Engineer: The target is preprotein translocase subunit SecB from unclassified Candidatus Altiarchaeales: MPVINVRITNINGNRNEKAKIKDNIEIKSNFRIVSTKMEKDNSGENLLRVNFSFDVQYNPSVGDIELKGYLLYKSPDLNKLVKESDDKITLEPDIIKEISTVILRESLLESSMIARKLRLPVPIRLPEITAKFQATEFAKAS

The starting binder is a nanobody: QVQLVESGGGLVQAGGSLRLSCAASGSTSNIILMGWYRQAPGKQRELVAAITYQSSTYYADSVKGRFTLSRDNAKNTVYLQMNSLKPEDTAVYYCNVFQFDDYWGQGTQVTVSS

In silico complex, binder last:
């Protein structure tokens, strides 16, 4: 698997107990690739370190969650997917898709757990049951 | 679900210009990439240009310096300015949005005549 060692290294969460909660809380989430660096593993093979942040804002001024972390990316094709110059690293779209997907999935899961602890709505859309059910008989316990 | 609305294709002479636009609507939170692919007859669909949430751009080598991708974040819209068009740019151009999965527009024909 190309992505290894996904780590959340900092968690900050706040709920404004003085906020007047209305029917609608606006939830905005954003991720950011903060920096990247080419590194070597213990075997001397190249890998890409990706530092990221993720935040959730609960508007208006209801609360917020911030996560920081990193992941390591290792692929036999790394030299083709990453172009390094004097002052920047350029990533091919396929590697951006893969890395960003992992960041979003891990961050949405972690922030959902934190949101529950703070009594904030989870920042993901949960499934709903929309089918109509007929009455269902169950055996009586003895 | 993301819906894409494309516009701006057409017929143009070599050396001319066209501007494509693509507006995304629906569940547009956490869009990772927006951009354009193209498919010429008998060829596979290829990436032309893409722009990230952080506004970093990527261009295929065949279009660098001639095409410019930009976006309007308030409207979830991307624009592809195509200058110095060549007959080999003739293709169906597809808007693409990546949000955990790929979403595609219906395609717009660009034809560059000699």
């Amino acid at each position: 698997m190309p992505v290894i060692n996904v780590r959340i290294t900092n968690i900050n969460g706040n709920r404004n107990e003085k906020a007047k909660i209305k029917d609608n809380i606006e939830i905005k989430s954003n991720f950011r690739i903060v920096s990247t660096k080419m590194e070597k593993d213990n075997s001397g093979e190249n890998l890409l370190r990706v530092n990221f942040s993720f935040d959730v804002q609960y508007n208006p001024s209801v609360g917020d969650i911030e996560l920081k972390g990193y992941l390591l990316y290792k692929s036999p094709d790394l030299n083709k997917l990453v172009k390094e110059s004097d002052d920047k690293i350029t990533l091919e779209p396929d590697i951006i898709k893969e890395i960003s997907t992992v960041i979003l999935r891990e961050s949405l899961l972690e922030s959902s757990m934190i949101a529950r602890k703070l009594r904030l709505p989870v920042p993901i859309r949960l499934p709903e049951i929309t089918a109509k059910f007929q009455a269902t008989e169950f055996a009586k316990a003895s | 679900q993301v819906q894409l609305v494309e516009s701006g294709g057409g017929l143009v002479q070599a050396g001319g210009s066209l501007r494509l636009s693509c507006a995304a609507s629906g569940s547009t939170s956490n869009i990772i990439l927006m951009g354009w692919y193209r498919q010429a007859p008998g060829k596979q669909r290829e990436l032309v240009a893409a722009i990230t949430y952080q506004s970093s751009t990527y261009y295929a080598d065949s279009v660098k310096g001639r095409f410019t991708l930009s976006r309007d974040n308030a409207k979830n819209t991307v624009y592809l300015q195509m200058n110095s068009l060549k007959p080999e740019d003739t293709a169906v151009y597809y808007c693409n949005v990546f949000q955990f999965d790929d979403y595609w527009g219906q395609g717009t024909q660009v034809t560059v005549s000699s």

How does it sit?

Analyst: Every structure and binding change here comes from a model's assessment of the interface, not from measurement. Numbering is sequential along each chain, not by antibody convention. The binder's CDR1 and CDR2 span a target strand, Ser29 to Ile33, and a helical face, Pro93 to Leu108. CDR3 lies on that face, where binder Asp102 forms a salt bridge with target Lys97.

Engineer: Binder Asn30 hydrogen-bonds to target Ser29 and touches Leu104, while binder Gln99 has no steady contact. Is complex formation favoured by Asn30Leu with Gln99Lys?

Analyst: Favoured, in the prediction, so this becomes the reference. Leu30 meets target Ser29, Phe54, Leu104 and Leu108, while Lys99 finds no lasting partner. Covering that largely hydrophobic patch probably helps, though the substitutions come together.

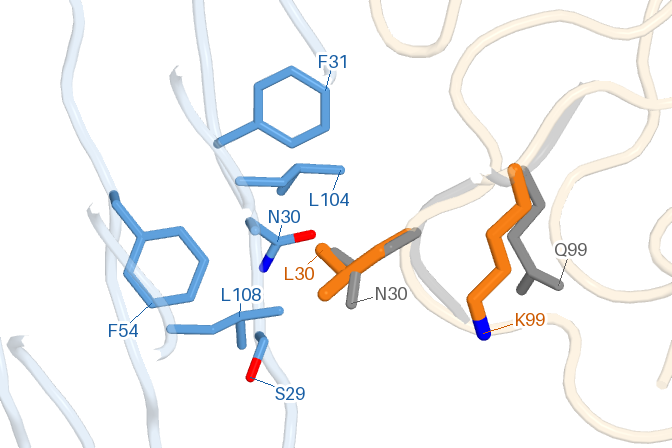
Asn30Leu and Gln99Lys, with old side chains gray, new ones orange, and target residues including Phe54, Leu104 and Leu108 blue. These views use one predicted model apiece and draw its polar contacts as dashes; the description keeps to bonds found in a majority of the models.

Engineer: How would you rate Leu30Ser, at that same patch?

Analyst: Very harmful, most likely. The binder cannot be placed reliably. Serine is presumably too small and polar to replace leucine's packing.

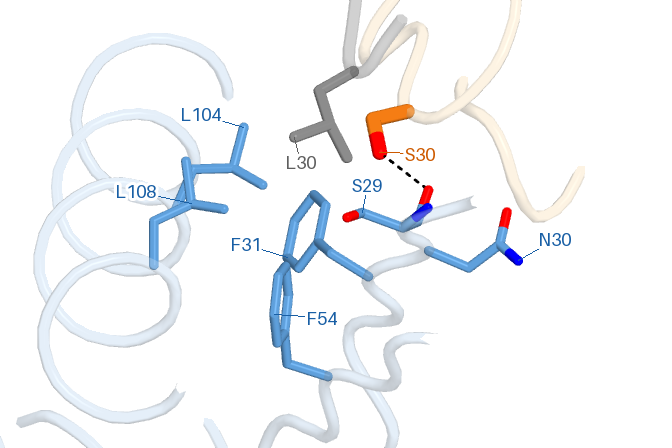
Leu30Ser beside target Phe54, Leu104 and Leu108.

Engineer: Might Leu30Ile be expected to bind more poorly?

Analyst: Yes, poorer binding is expected. Ile30 touches target Ser29, Asn30, Phe31 and Leu104 but misses Phe54 and Leu108. Branching nearer the backbone seems to shorten its reach, so shape matters alongside hydrophobicity.

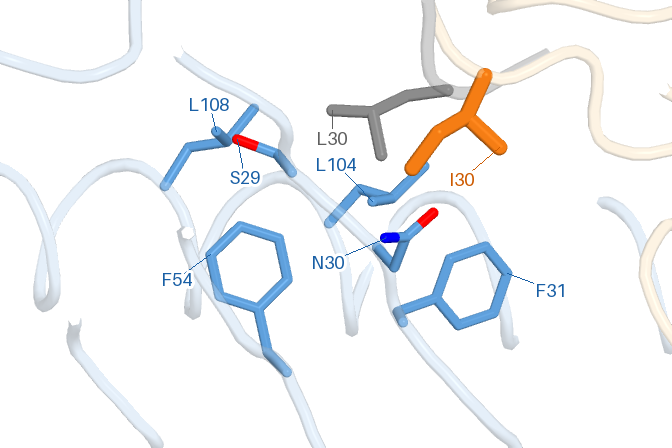
Leu30Ile beside target Phe31, Phe54 and Leu104.

Engineer: Binder Ile32 rests against target Ser100 and Leu104, and binder Leu33 against Pro93 and Lys97. Is Ile32Leu with Leu33Phe harmful or helpful?

Analyst: Very harmful, by prediction. No dependable arrangement emerges. Altered branching or added bulk may spoil the fit against the helix.

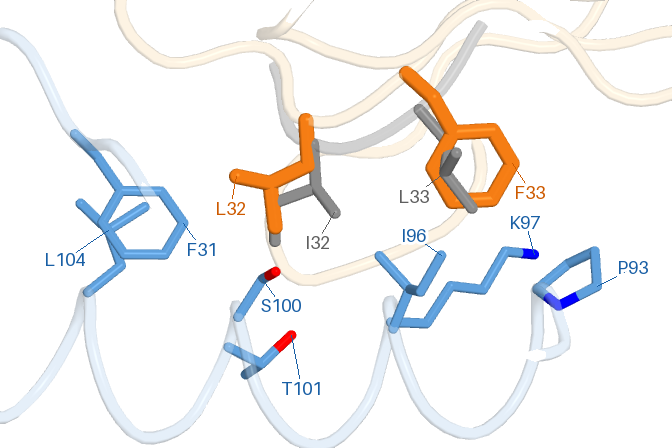
Ile32Leu and Leu33Phe beside target Pro93, Lys97, Ser100 and Leu104.

Engineer: Binder Phe100 covers target Thr101, Leu104 and Arg105. Would Leu33Phe with Phe100Gln disrupt binding?

Analyst: Yes, modelled binding is severely disrupted, and the placement is uncertain. Crowding at binder position 33 could be responsible, as could losing the ring at 100.

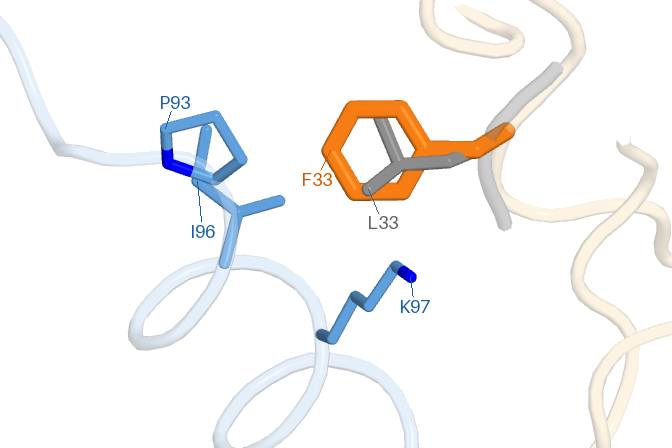
Leu33Phe beside target Pro93, Ile96 and Lys97.

Engineer: Binder Tyr58 touches target Pro93, and binder Phe98 touches Lys97. Does Tyr58Arg with Phe98Asp strengthen the hold?

Analyst: No, predicted binding gets far weaker, with no trustworthy geometry. Trading both aromatic rings for charges plausibly strips packing from the helix.

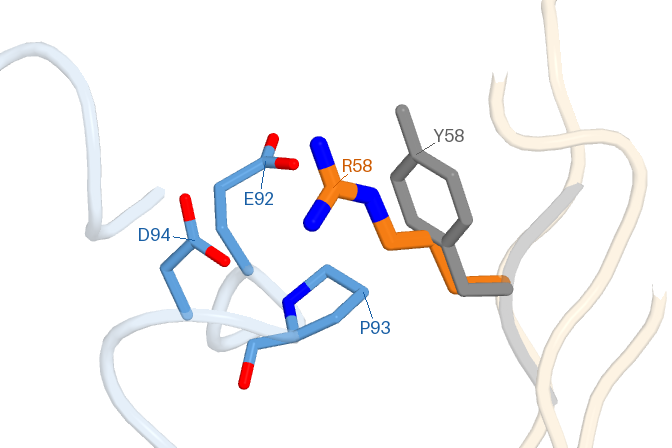
Tyr58Arg, overlaid on the reference's pose, beside target Glu92, Pro93 and Asp94.

Engineer: Binder Tyr53 leans on target Phe31. Is complex formation favoured or disfavoured by Tyr53Asn?

Analyst: Favoured, as modelled, and this is the new reference. Asn53 hydrogen-bonds to the backbone of Phe31, suggesting that a short amide suits this strand. Binder Tyr58 also gains a hydrogen bond to target Glu92, while binder Thr52 leaves Ile96.

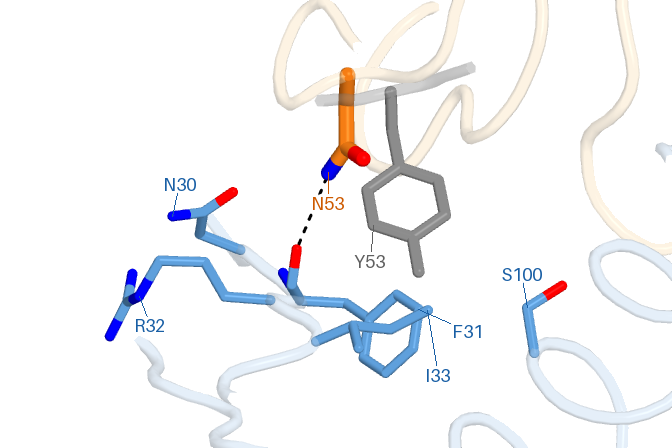
Tyr53Asn beside target Asn30, Phe31 and Arg32.

Engineer: Binder Ser55 and Asp101 have no steady target contacts. Rate Ser55Gly with Asp101Ala.

Analyst: Beneficial, most likely, and both join the reference. Neither new residue engages the target, so direct contacts don't explain it. The loops may settle differently: binder Thr52 and Asn53 gain packing against target Ile96 and Phe31, while binder Tyr37 and Tyr58 lose hydrogen bonds.

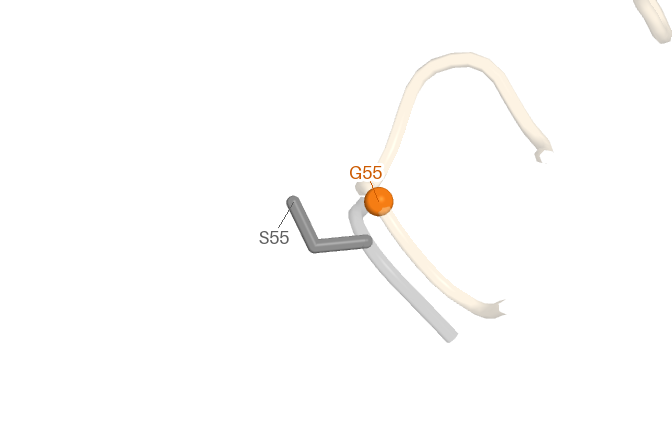
Ser55Gly, with no target residue near enough to draw.

Engineer: Binder Gln54 lies against target Arg32 and Ile33, hydrogen-bonding to the latter's backbone. Binder Tyr58 touches Glu92 and Pro93. Might Gln54Glu with Tyr58Asp bind more poorly?

Analyst: Yes, much poorer binding is expected, without a reliable pose. Glutamate lacks glutamine's hydrogen-bond donor, and aspartate may repel target Glu92.

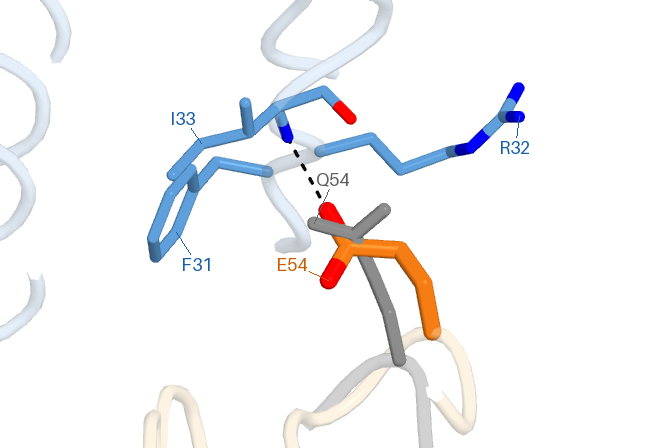
Gln54Glu beside target Phe31, Arg32 and Ile33.

Engineer: Is Phe98Tyr, at the ring against target Lys97, harmful or helpful?

Analyst: Neither; it is predicted to be roughly neutral, so the reference keeps Phe98. Tyrosine retains the packing and adds a hydrogen bond to target Thr101, which perhaps only repays the cost of taking its hydroxyl out of water.

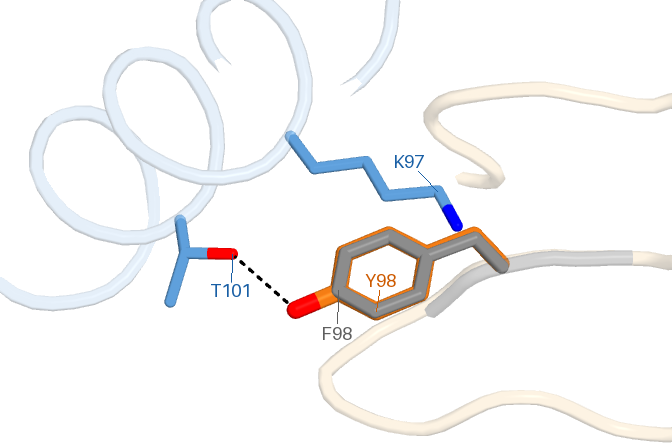
Phe98Tyr beside target Lys97 and Thr101.

Engineer: Binder Leu30 covers the hydrophobic patch, and Asn53 bonds to the target strand. Would Leu30Asn with Asn53Tyr disrupt binding?

Analyst: Yes, computed binding falls sharply. Binder Asn30 bonds to target Ser29 and touches Leu104, but loses Phe54 and Leu108. Tyr53 only grazes the strand, without the backbone bond. Both reversions probably contribute.

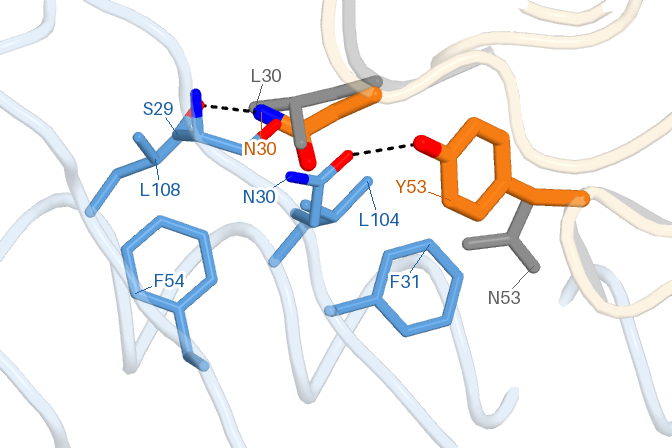
Leu30Asn and Asn53Tyr, with target Ser29, Phe31, Phe54 and Leu104.

Engineer: Does Asn53Tyr with Phe100Arg, replacing the ring over target Thr101, Leu104 and Arg105, strengthen the hold?

Analyst: No, predicted binding gets far weaker. Tyr53 bonds to target Asn30 instead of the Phe31 backbone, and Arg100 has no stable contact, possibly repelled by Arg105. Binder Leu30 also loses target Phe54. The blame cannot be cleanly divided.

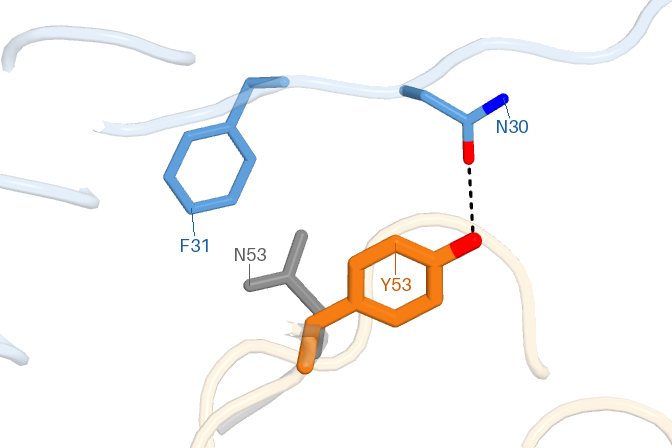
Asn53Tyr beside target Asn30 and Phe31.

Engineer: Binder Ser27 brushes target Arg125, and binder Ile32 sits among Phe31, Ser100 and Leu104. Is complex formation favoured by Ser27Leu with Ile32Tyr?

Analyst: Strongly disfavoured, in the model. Leu27 finds no steady partner, Tyr32 loses target Ser100, and binder Leu30 loses target Ser29, Asn30 and Phe54. The larger ring may displace CDR1, though its effect isn't isolated.

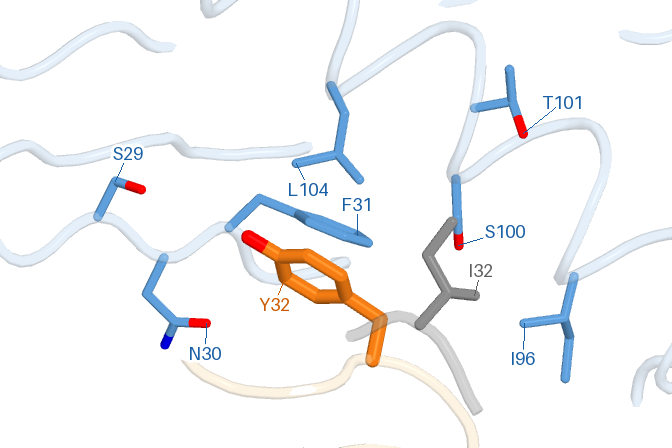
Ile32Tyr beside target Phe31, Ser100 and Leu104.

Engineer: Binder Gln54 bonds to the target's Ile33 backbone, and binder Asp102 pairs with Lys97. Rate Gln54Glu with Asp102Glu.

Analyst: Very harmful, most likely. Glu102 keeps the salt bridge, but Glu54 loses the backbone bond and only skims the strand, despite the positive target Arg32 nearby. That points toward the lost amide without clearing Glu102.

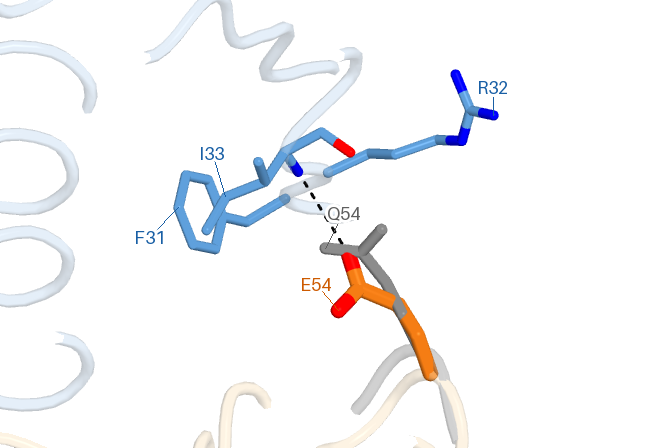
Gln54Glu near target Arg32 and Ile33.

Engineer: Might Gln54Trp with Tyr58Glu, changing that strand contact and the ring against target Glu92 and Pro93, bind more poorly?

Analyst: Yes, far poorer binding is expected. Trp54 lies along target Phe31, Arg32 and Ile33 without the backbone bond, and Glu58 brings negative charge close to Glu92. Either could be costly.

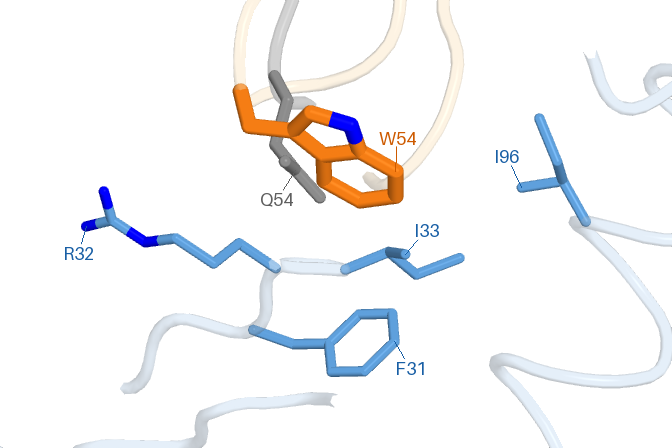
Gln54Trp beside target Phe31, Arg32, Ile33 and Ile96.

Engineer: Binder Leu30 reaches target Phe54, Leu104 and Leu108, while binder Gly55 has no steady contact. Is Leu30Gly with Gly55Ser harmful or helpful?

Analyst: Very harmful, as predicted. Gly30 merely brushes target Ser29, and binder Thr52, Asn53 and Phe100 lose some packing. Uncovering the patch is the likelier cause, given the other variants at position 30, but Ser55 may contribute.

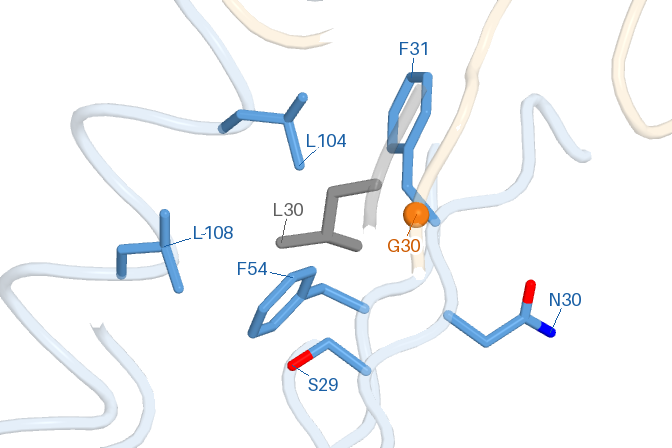
Leu30Gly beside target Ser29, Phe54, Leu104 and Leu108.

Engineer: Binder Leu33 nestles against target Pro93, Ile96 and Lys97. Would Leu33Arg disrupt binding?

Analyst: Yes, modelled binding is badly disrupted, with no convincing placement. A long, positive side chain probably suits neither the nonpolar surface nor neighbouring Lys97.

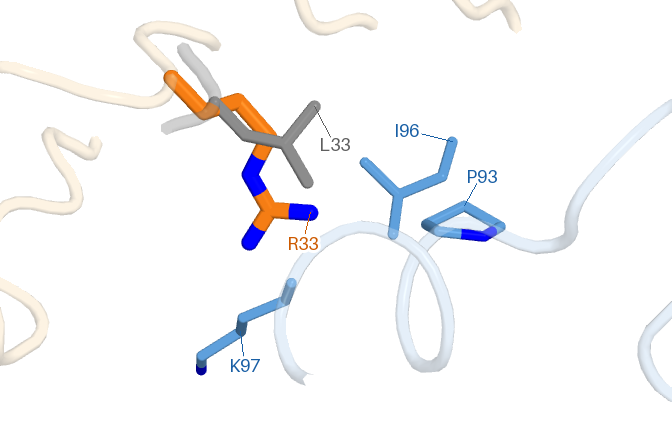
Leu33Arg beside target Pro93, Ile96 and Lys97.

Engineer: Which design is best overall?

Analyst: The one carrying Asn30Leu, Tyr53Asn, Ser55Gly, Gln99Lys and Asp101Ala: QVQLVESGGGLVQAGGSLRLSCAASGSTSLIILMGWYRQAPGKQRELVAAITNQGSTYYADSVKGRFTLSRDNAKNTVYLQMNSLKPEDTAVYYCNVFKFADYWGQGTQVTVSS

Its interface is confidently modelled, and its predicted binding is far better than the starting design's.

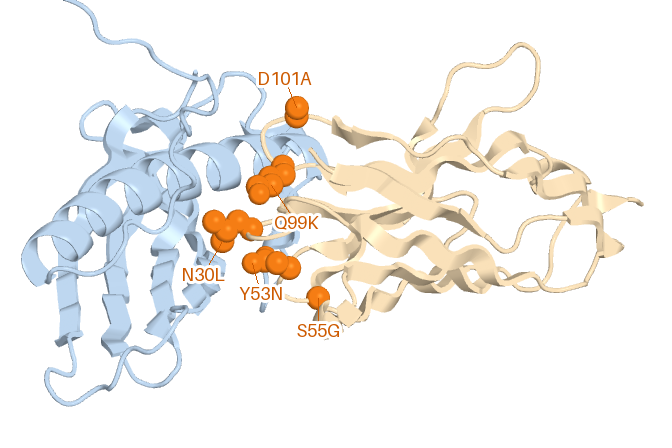
The final complex, with the target pale blue, the binder pale orange and side chains that differ from the start as orange spheres.

Engineer: What does this target want from a binder?

Analyst: The predictions favour closely fitting aliphatic side chains in CDR1: Leu30 reaching target Phe54, Leu104 and Leu108, with binder Ile32 and Leu33 against the helix. Along the strand they favour amides, with binder Asn53 and Gln54 bonding to the backbones of target Phe31 and Ile33. The binder keeps aromatic rings at 58, 98 and 100, with phenylalanine or tyrosine serving at 98, and Asp102 opposite target Lys97.

They argue against small, polar or beta-branched residues at binder position 30, and arginine at 33. Less certainly, because those substitutions come in pairs, they also discourage bulky rings at 32 or 33, losing the amide at 54, and replacing the interface aromatics with charged or polar residues, particularly an acid beside target Glu92.